Reshaping a minibinder against YtxJ

The surface this binder covers on YtxJ, a bacillithiol system redox-active protein from Balneolaceae, includes an N-terminal helix rich in phenylalanine, a second helix, and the loop leading into that helix. The binder has 64 residues arranged in three helices.

Target sequence: MGFFEGVKGMFSQSGADKAEEWQILEGKDSVDKLLSRSESTPQLIYKHSDRCSVCIFAKSNLEQQAGDISEATDMNFVDVISSRDVSNYIADKLNVRHESPQAILLNEGEVVWHASHGSVKAEPLMEVLRKN

Starting binder: SPYALSAAERKVMKDAMADAAVEVAKDDPEFTERSMRRIMRRVGREFAKRGLADVFYRFMKQLQ

A model of the two together, with the target as the first chain:
Amino acid sequence: MGFFEGVKGMFSQSGADKAEEWQILEGKDSVDKLLSRSESTPQLIYKHSDRCSVCIFAKSNLEQQAGDISEATDMNFVDVISSRDVSNYIADKLNVRHESPQAILLNEGEVVWHASHGSVKAEPLMEVLRKN
Amino acid sequence: SPYALSAAERKVMKDAMADAAVEVAKDDPEFTERSMRRIMRRVGREFAKRGLADVFYRFMKQLQ
């Protein structure tokens, strides 16, 4: 096993591609449904690219707290490579510039927090969730 | 394993790698072997300055 694969393994769970808590967003209809759900249940949107080094670390950081996060909000995953249209649709509907990695939190139909790149971390997200 | 990192040590390592990744991404953002080696070189220098070379060494051994 080479160095590169060893690093990838350390940031993955037992070969699993994604934590079980993620709901995968595919198609614009899934975004519309998510927006409707946000009226009554908080919705976290996470935009990710496997081609982006910072994304690897951001995803791992969020997943280490996935149990706590998922108790406070639904967790929604967007693969920005295979679902570029979904990612762009989100940016248009929410008026939040597309970035990757990017996390956006909706509560009661409103964007209450978002972060991009190195700022995508579970700790500040949980702080916002506890206040709302 | 005698090379295993503690949960606290893994967290320190992962945080340092994430910080280094942000810096390397300014001109080398893709997840490649090259960018990861650059990231680990920065982490190694930072850990050496902080007296944590042992933690870095054990992490690198664990990758093999």
């Amino acid at each position: 096993m080479g160095f590169f694969e060893g690093v990838k393994g350390m940031f993955s769970q037992s070969g699993a591609d994604k934590a079980e808590e993620w709901q995968i967003l595919e198609g614009k209809d899934s975004v519309d449904k998510l927006l409707s759900r946000s009226e009554s249940t908080p919705q976290l949107i996470y935009k990710h690219s496997d081609r982006c080094s910072v994304c690897i670390f951001a995803k791992s950081n969020l997943e280490q707290q996935a149990g706590d996060i998922s108790e406070a909000t639904d967790m929604n995953f967007v693969d920005v490579i295979s679902s570029r249209d979904v990612s762009n649709y989100i940016a248009d509907k929410l008026n939040v510039r597309h970035e990757s990695p990017q996390a956006i939190l909706l509560n009661e139909g409103e964007v209450v927090w978002h972060a991009s790149h190195g700022s995508v971390k579970a700790e500040p997200l949980m702080e916002v969730l506890r206040k709302n | 394993s005698p090379y295993a990192l503690s949960a606290a040590e893994r967290k320190v390592m992962k945080d340092a790698m994430a910080d280094a990744a942000v810096e390397v991404a300014k001109d080398d953002p893709e997840f490649t072997e090259r960018s990861m080696r650059r990231i680990m070189r920065r982490v190694g220098r930072e850990f050496a300055k902080r007296g944590l070379a042992d933690v870095f060494y054990r992490f690198m051994k664990q990758l093999q």

Every structure and binding outcome here comes from computation, and nothing has been measured. Each step makes one or more replacements in the incumbent, the best design so far.

1. Does the A21T, A25G, E30R variant lose affinity for the target? Result: Yes, predicted affinity falls sharply. In the incumbent, A21 rests against target F57, while A25 and E30 graze the area around target S53. The variant cannot be placed reliably. Threonine may crowd the ring, or glycine may loosen the first helix, but the replacements cannot be judged separately.

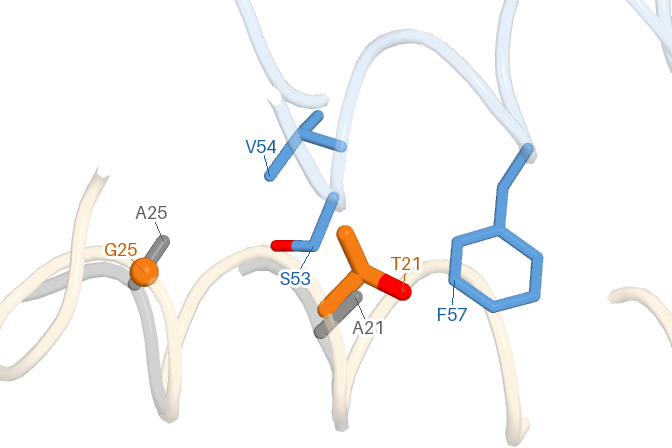
A21T and A25G, laid onto the earlier pose near target S53, V54 and F57, with old side chains gray, new ones orange and target residues blue. Only one of the repeated predictions is pictured each time, with dashes for its possible hydrogen bonds; the text goes by what most predictions agree on, which may be fewer bonds.

2. Does L63K represent an improvement in binding? Result: No, a large predicted regression. Leucine in the third helix sits against target F3, G6 and V7, whereas lysine meets target M10 instead. A charge probably suits this nonpolar patch poorly. New salt bridges from binder K11 and D19 to target E123 and K121 do not make up the loss.

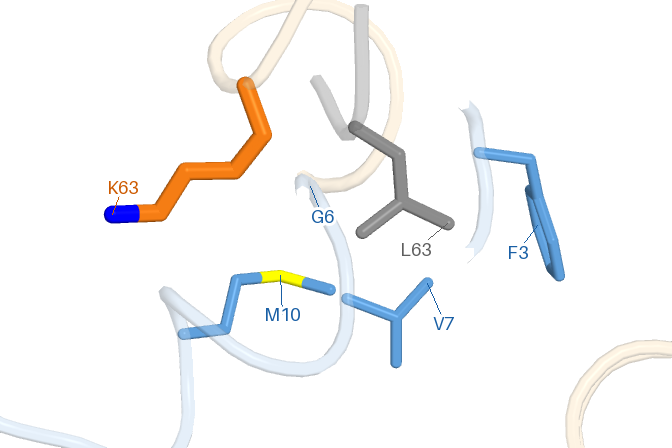
L63K with target F3, G6, V7 and M10.

3. True or false: E30Y with M40I strengthens binding. Result: False; modelled binding gets far weaker. Binder E30 only brushes target R51 and S53, while M40 in the second helix lies against target F3. No dependable pose emerges afterward. Branched isoleucine may fit the ring less well than flexible methionine, though the tyrosine could also be responsible.

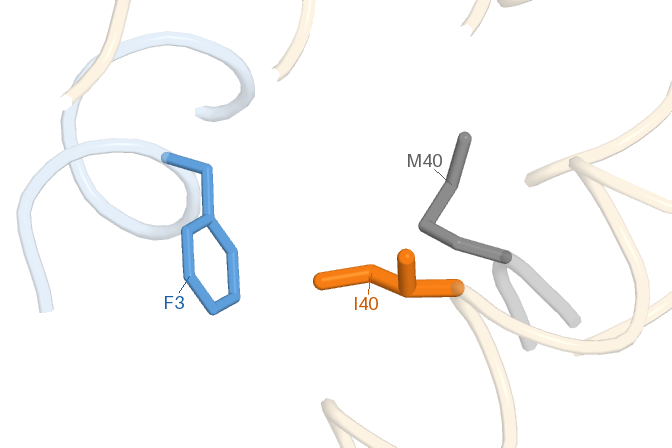
M40I beside target F3.

4. Compared with the incumbent, does the S35D version have improved binding? Result: No, predicted binding declines steeply. S35, in the second helix, makes only glancing contact with target S53, and the variant's position is uncertain. So slight a contact does not explain the loss.

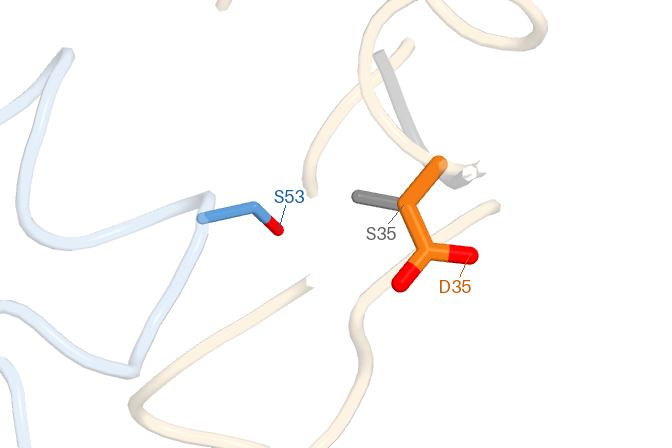
S35D, laid onto the earlier pose near target S53.

5. Does R37T give the target a stronger partner? Result: No, a much weaker one is predicted. Binder R37 lies against target F3, and with threonine the binder has no convincing placement. Arginine's long side chain may cover a ring that threonine cannot reach.

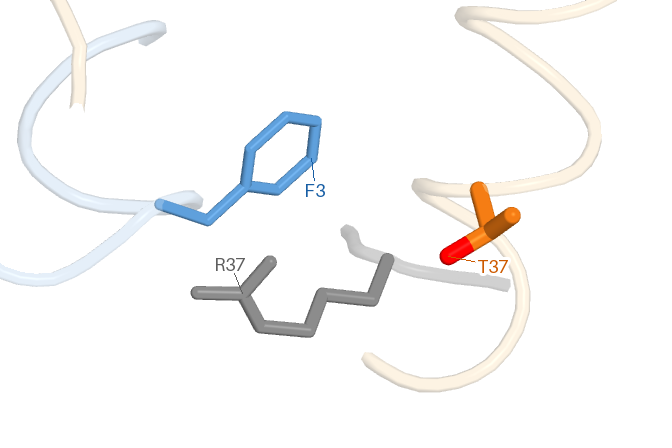
R37T beside target F3.

6. Is binding diminished in the M17F, P29E, E30D variant? Result: Yes, greatly diminished in the model. Binder M17 touches target F11 and F57, the backbone of loop residue P29 hydrogen-bonds with target S53, and E30 is peripheral. The variant has no trustworthy pose, so a disturbed helix face and an altered loop both remain possible causes.

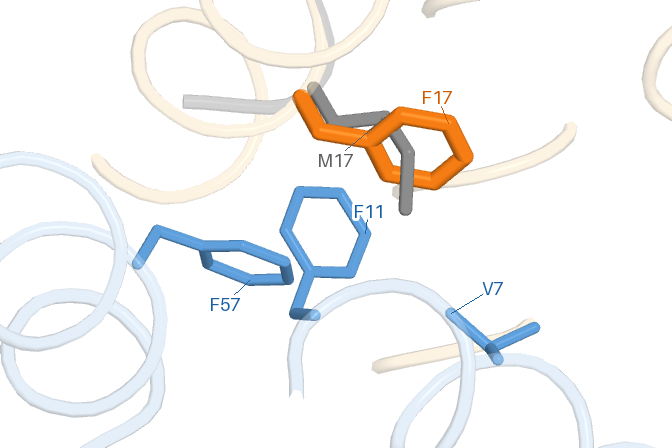
M17F, from the triple replacement, with target V7, F11 and F57.

7. Does M17F alone lose affinity for the target? Result: Yes, much of the predicted affinity is lost. Phenylalanine still meets target F11 and F57, but binder V22, M36 and L63 lose their respective contacts with target V54, F57 and V7, while M36 picks up target S53. The rigid ring seems to displace neighboring packing, and may have contributed to the loss in step 6.

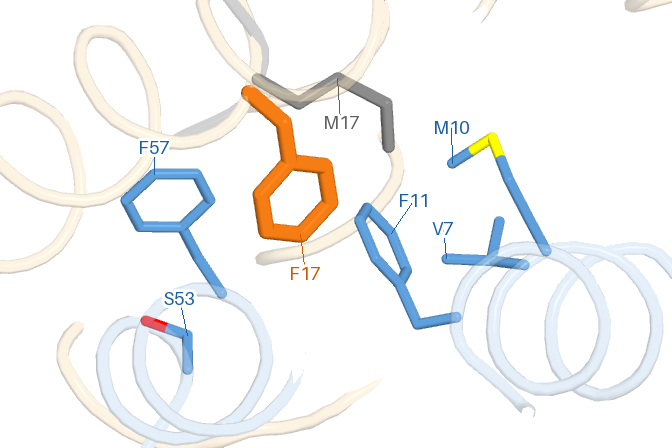
M17F with target V7, M10, F11, S53 and F57.

8. Is E33R an improvement in binding? Result: No, a severe computed regression. Binder E33 leans on target F4, and the arginine variant cannot be positioned with confidence. Reversing the charge may upset the arginine-rich second helix, but the contacts do not establish this.

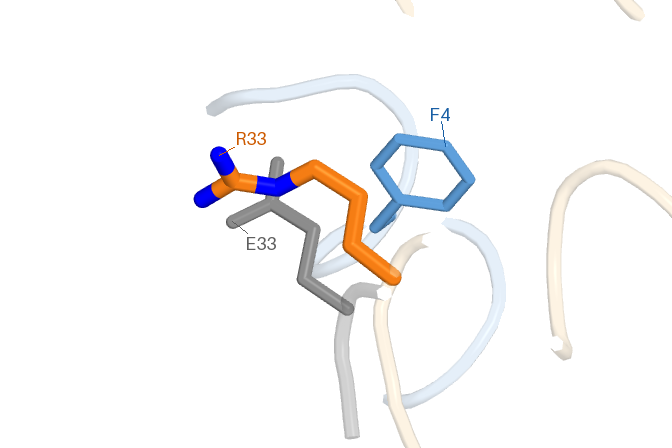
E33R beside target F4.

9. True or false: M40K strengthens binding. Result: False; binding is expected to be far weaker. Methionine offers target F3 a nonpolar surface, and with lysine no reliable complex forms in the model. Together with step 3, this suggests that the site prefers a long, uncharged side chain.

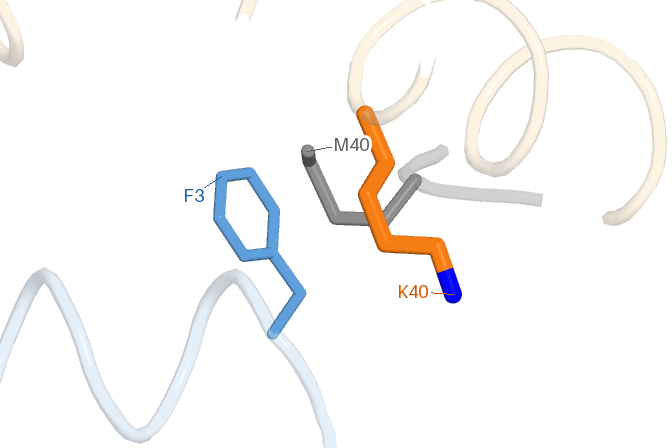
M40K beside target F3.

10. Set against the incumbent, does V55I bind better? Result: Yes, predicted binding improves, and V55I is carried forward. Neither valine nor isoleucine at this third-helix position touches the target consistently, so contacts do not explain the gain. Better packing within the binder is one possibility.

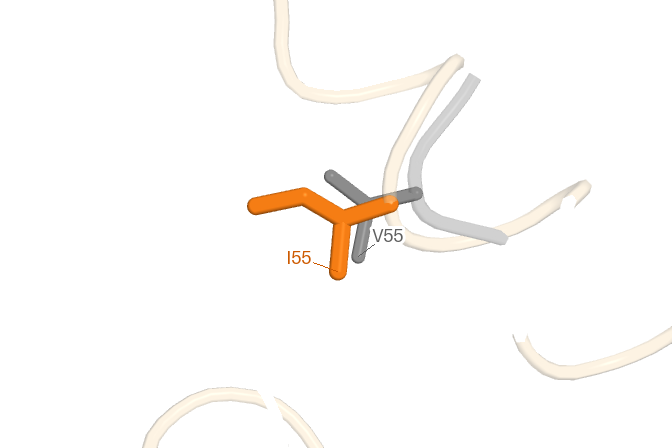
V55I, with no target residue near enough to be drawn.

11. Do A25S and A48R give the target a stronger partner? Result: Yes, a stronger one by prediction, and both join the incumbent. Binder S25 skims target S53 and V54 as alanine did, and position 48 has no lasting target contact before or after. The contacts reveal neither the cause nor which replacement matters.

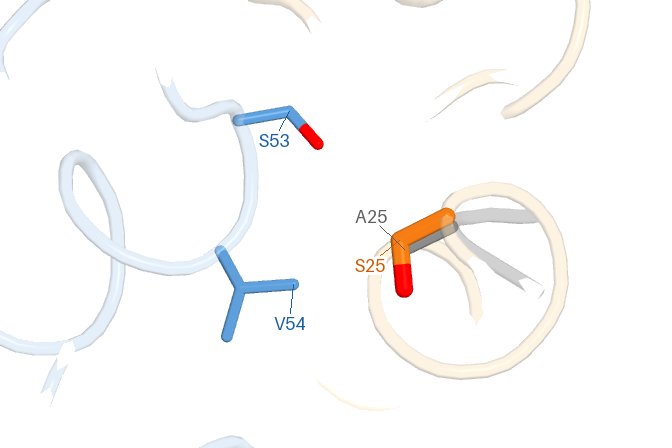
A25S near target S53 and V54.

12. Is binding diminished in the F31H, E33F variant? Result: Yes, modelled binding is heavily diminished. Binder F31 nestles among target F4, V7, K8, S53 and I56, with a backbone hydrogen bond to target R51. Histidine instead meets target C52, while binder F33 keeps the contact with target F4. Binder P29 also loses its hydrogen bonds to target S53, and V22 leaves target V54. The loop appears to lose a hydrophobic anchor, although neither replacement is tested alone.

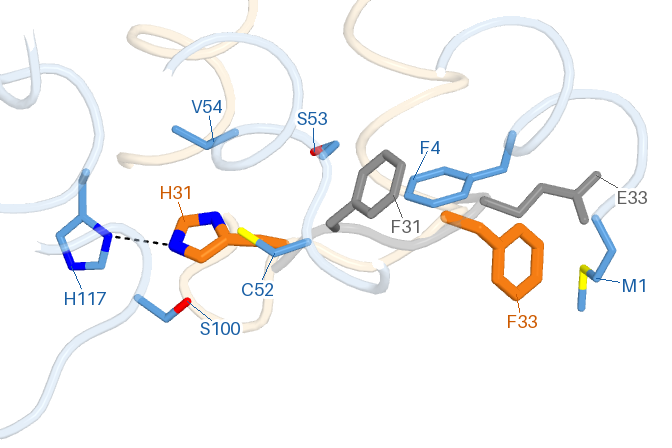
F31H and E33F, with the old binder laid onto the new pose, near target residues including F4, C52, S53 and V54.

13. Does the P29T, F59Y variant lose affinity? Result: No, predicted affinity is roughly preserved, and the incumbent stays. Binder T29 keeps the backbone-to-backbone hydrogen bond with target S53, though proline's additional bond there disappears. Binder Y59 only grazes target M10, where phenylalanine sat closely. A backbone interaction can plausibly survive a change of side chain.

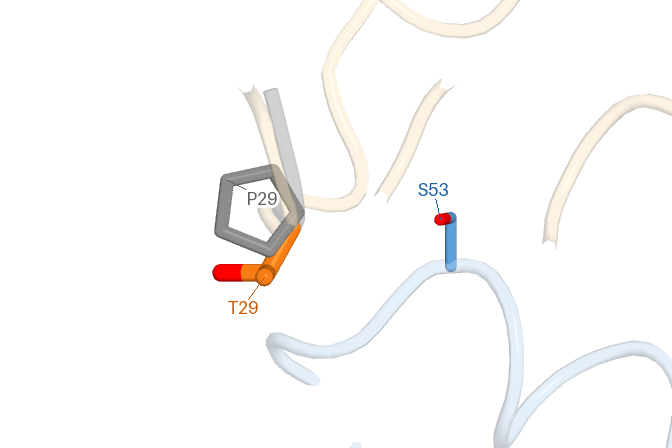
P29T beside target S53.

14. Does the M17Y, F31T, E33I variant represent an improvement? Result: No, a large regression is computed. The replacements affect residues that meet target F11 and F57, the pocket around target V7 and I56, and target F4, and the resulting pose is unreliable. A ring at binder position 17 and the loss of phenylalanine at 31 echo steps 7 and 12, but the blame cannot be apportioned.

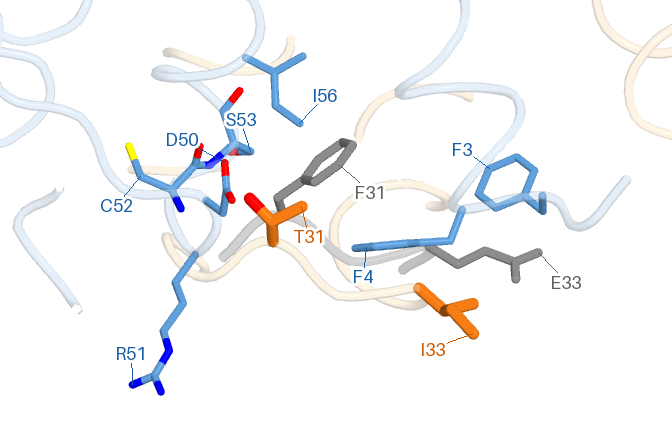
F31T and E33I near target residues including F3, F4, R51, S53 and I56.

15. True or false: R10M, K14I and A18Q together strengthen binding. Result: True, predicted binding improves, and all three first-helix replacements are kept. Binder A18 touched only target F57. Glutamine retains that contact, reaches target A58 and K121, and hydrogen-bonds to target N61 and the backbone of H117 and V120. Binder I14 settles against target S60, N61 and Q64, where lysine made only light contact. The binder's new M10 brushes target Q64, whereas the incumbent's R10 had no consistent partner. Elsewhere, binder D15 gains a hydrogen bond to target N61, and D19 a salt bridge to target K121. Glutamine's amide, able to donate and accept hydrogen bonds, looks well suited to this polar edge, but the credit belongs to the group.

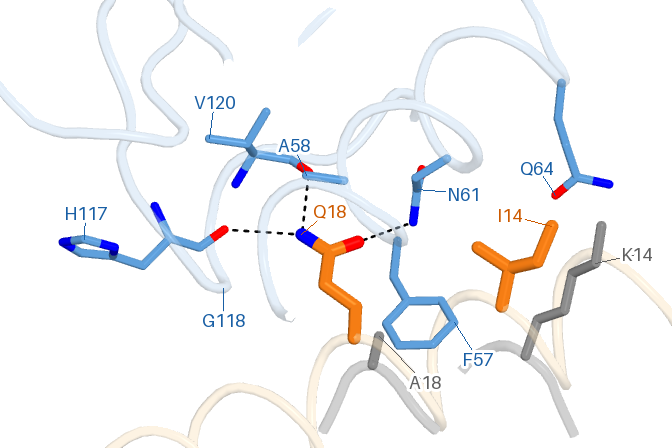
A18Q and K14I with target F57, A58, N61, Q64, H117, G118 and V120.

16. Compared with the incumbent, does the I14H, L63Y version have improved binding? Result: No, predicted binding declines sharply. Binder H14 still meets target S60 and Q64 and adds hydrogen bonds to them, but leaves target N61. Binder Y63 keeps target M10 while giving up F3, G6 and V7. Binder F31 also loses target V7, and M36 loses target F3 and S53. The resemblance to step 2 suggests that leucine's fit matters, though histidine may share responsibility.

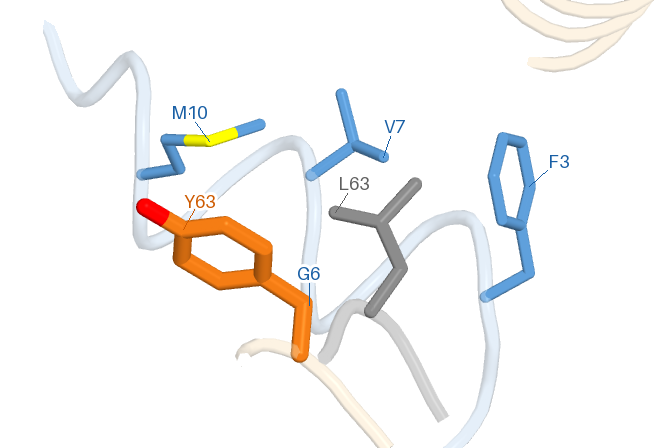
L63Y with target F3, G6, V7 and M10.

The best design overall comes from step 15 and carries R10M, K14I, A18Q, A25S, A48R and V55I. It is predicted to bind far better than the start, and its interface is modelled with confidence.

Final binder: SPYALSAAEMKVMIDAMQDAAVEVSKDDPEFTERSMRRIMRRVGREFRKRGLADIFYRFMKQLQ

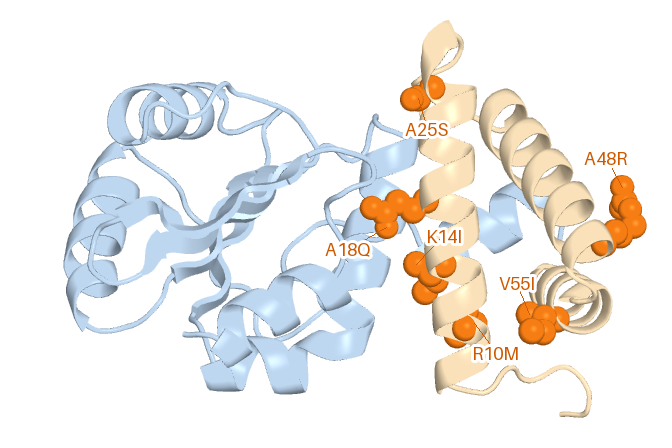
The whole final complex, with the target pale blue, the binder pale orange and side chains that differ from the start as orange spheres.

The predictions favor closely fitted nonpolar cover for the target's phenylalanines. On the binder, that means flexible M17 against target F11 and F57, aromatic F31 among target F4, V7 and I56, and M36, M40, M60 and L63 around target F3. They also favor keeping E33, S35 and R37, and a loop backbone able to hydrogen-bond with target R51 and S53. Toward target N61, Q64 and K121, the preferred combination is binder I14 for packing, Q18 and D15 for hydrogen bonds, and D19 for a salt bridge. The models argue against a ring at binder position 17, lysine at 40 or 63, and new polar contacts that come at the expense of the existing hydrophobic fit.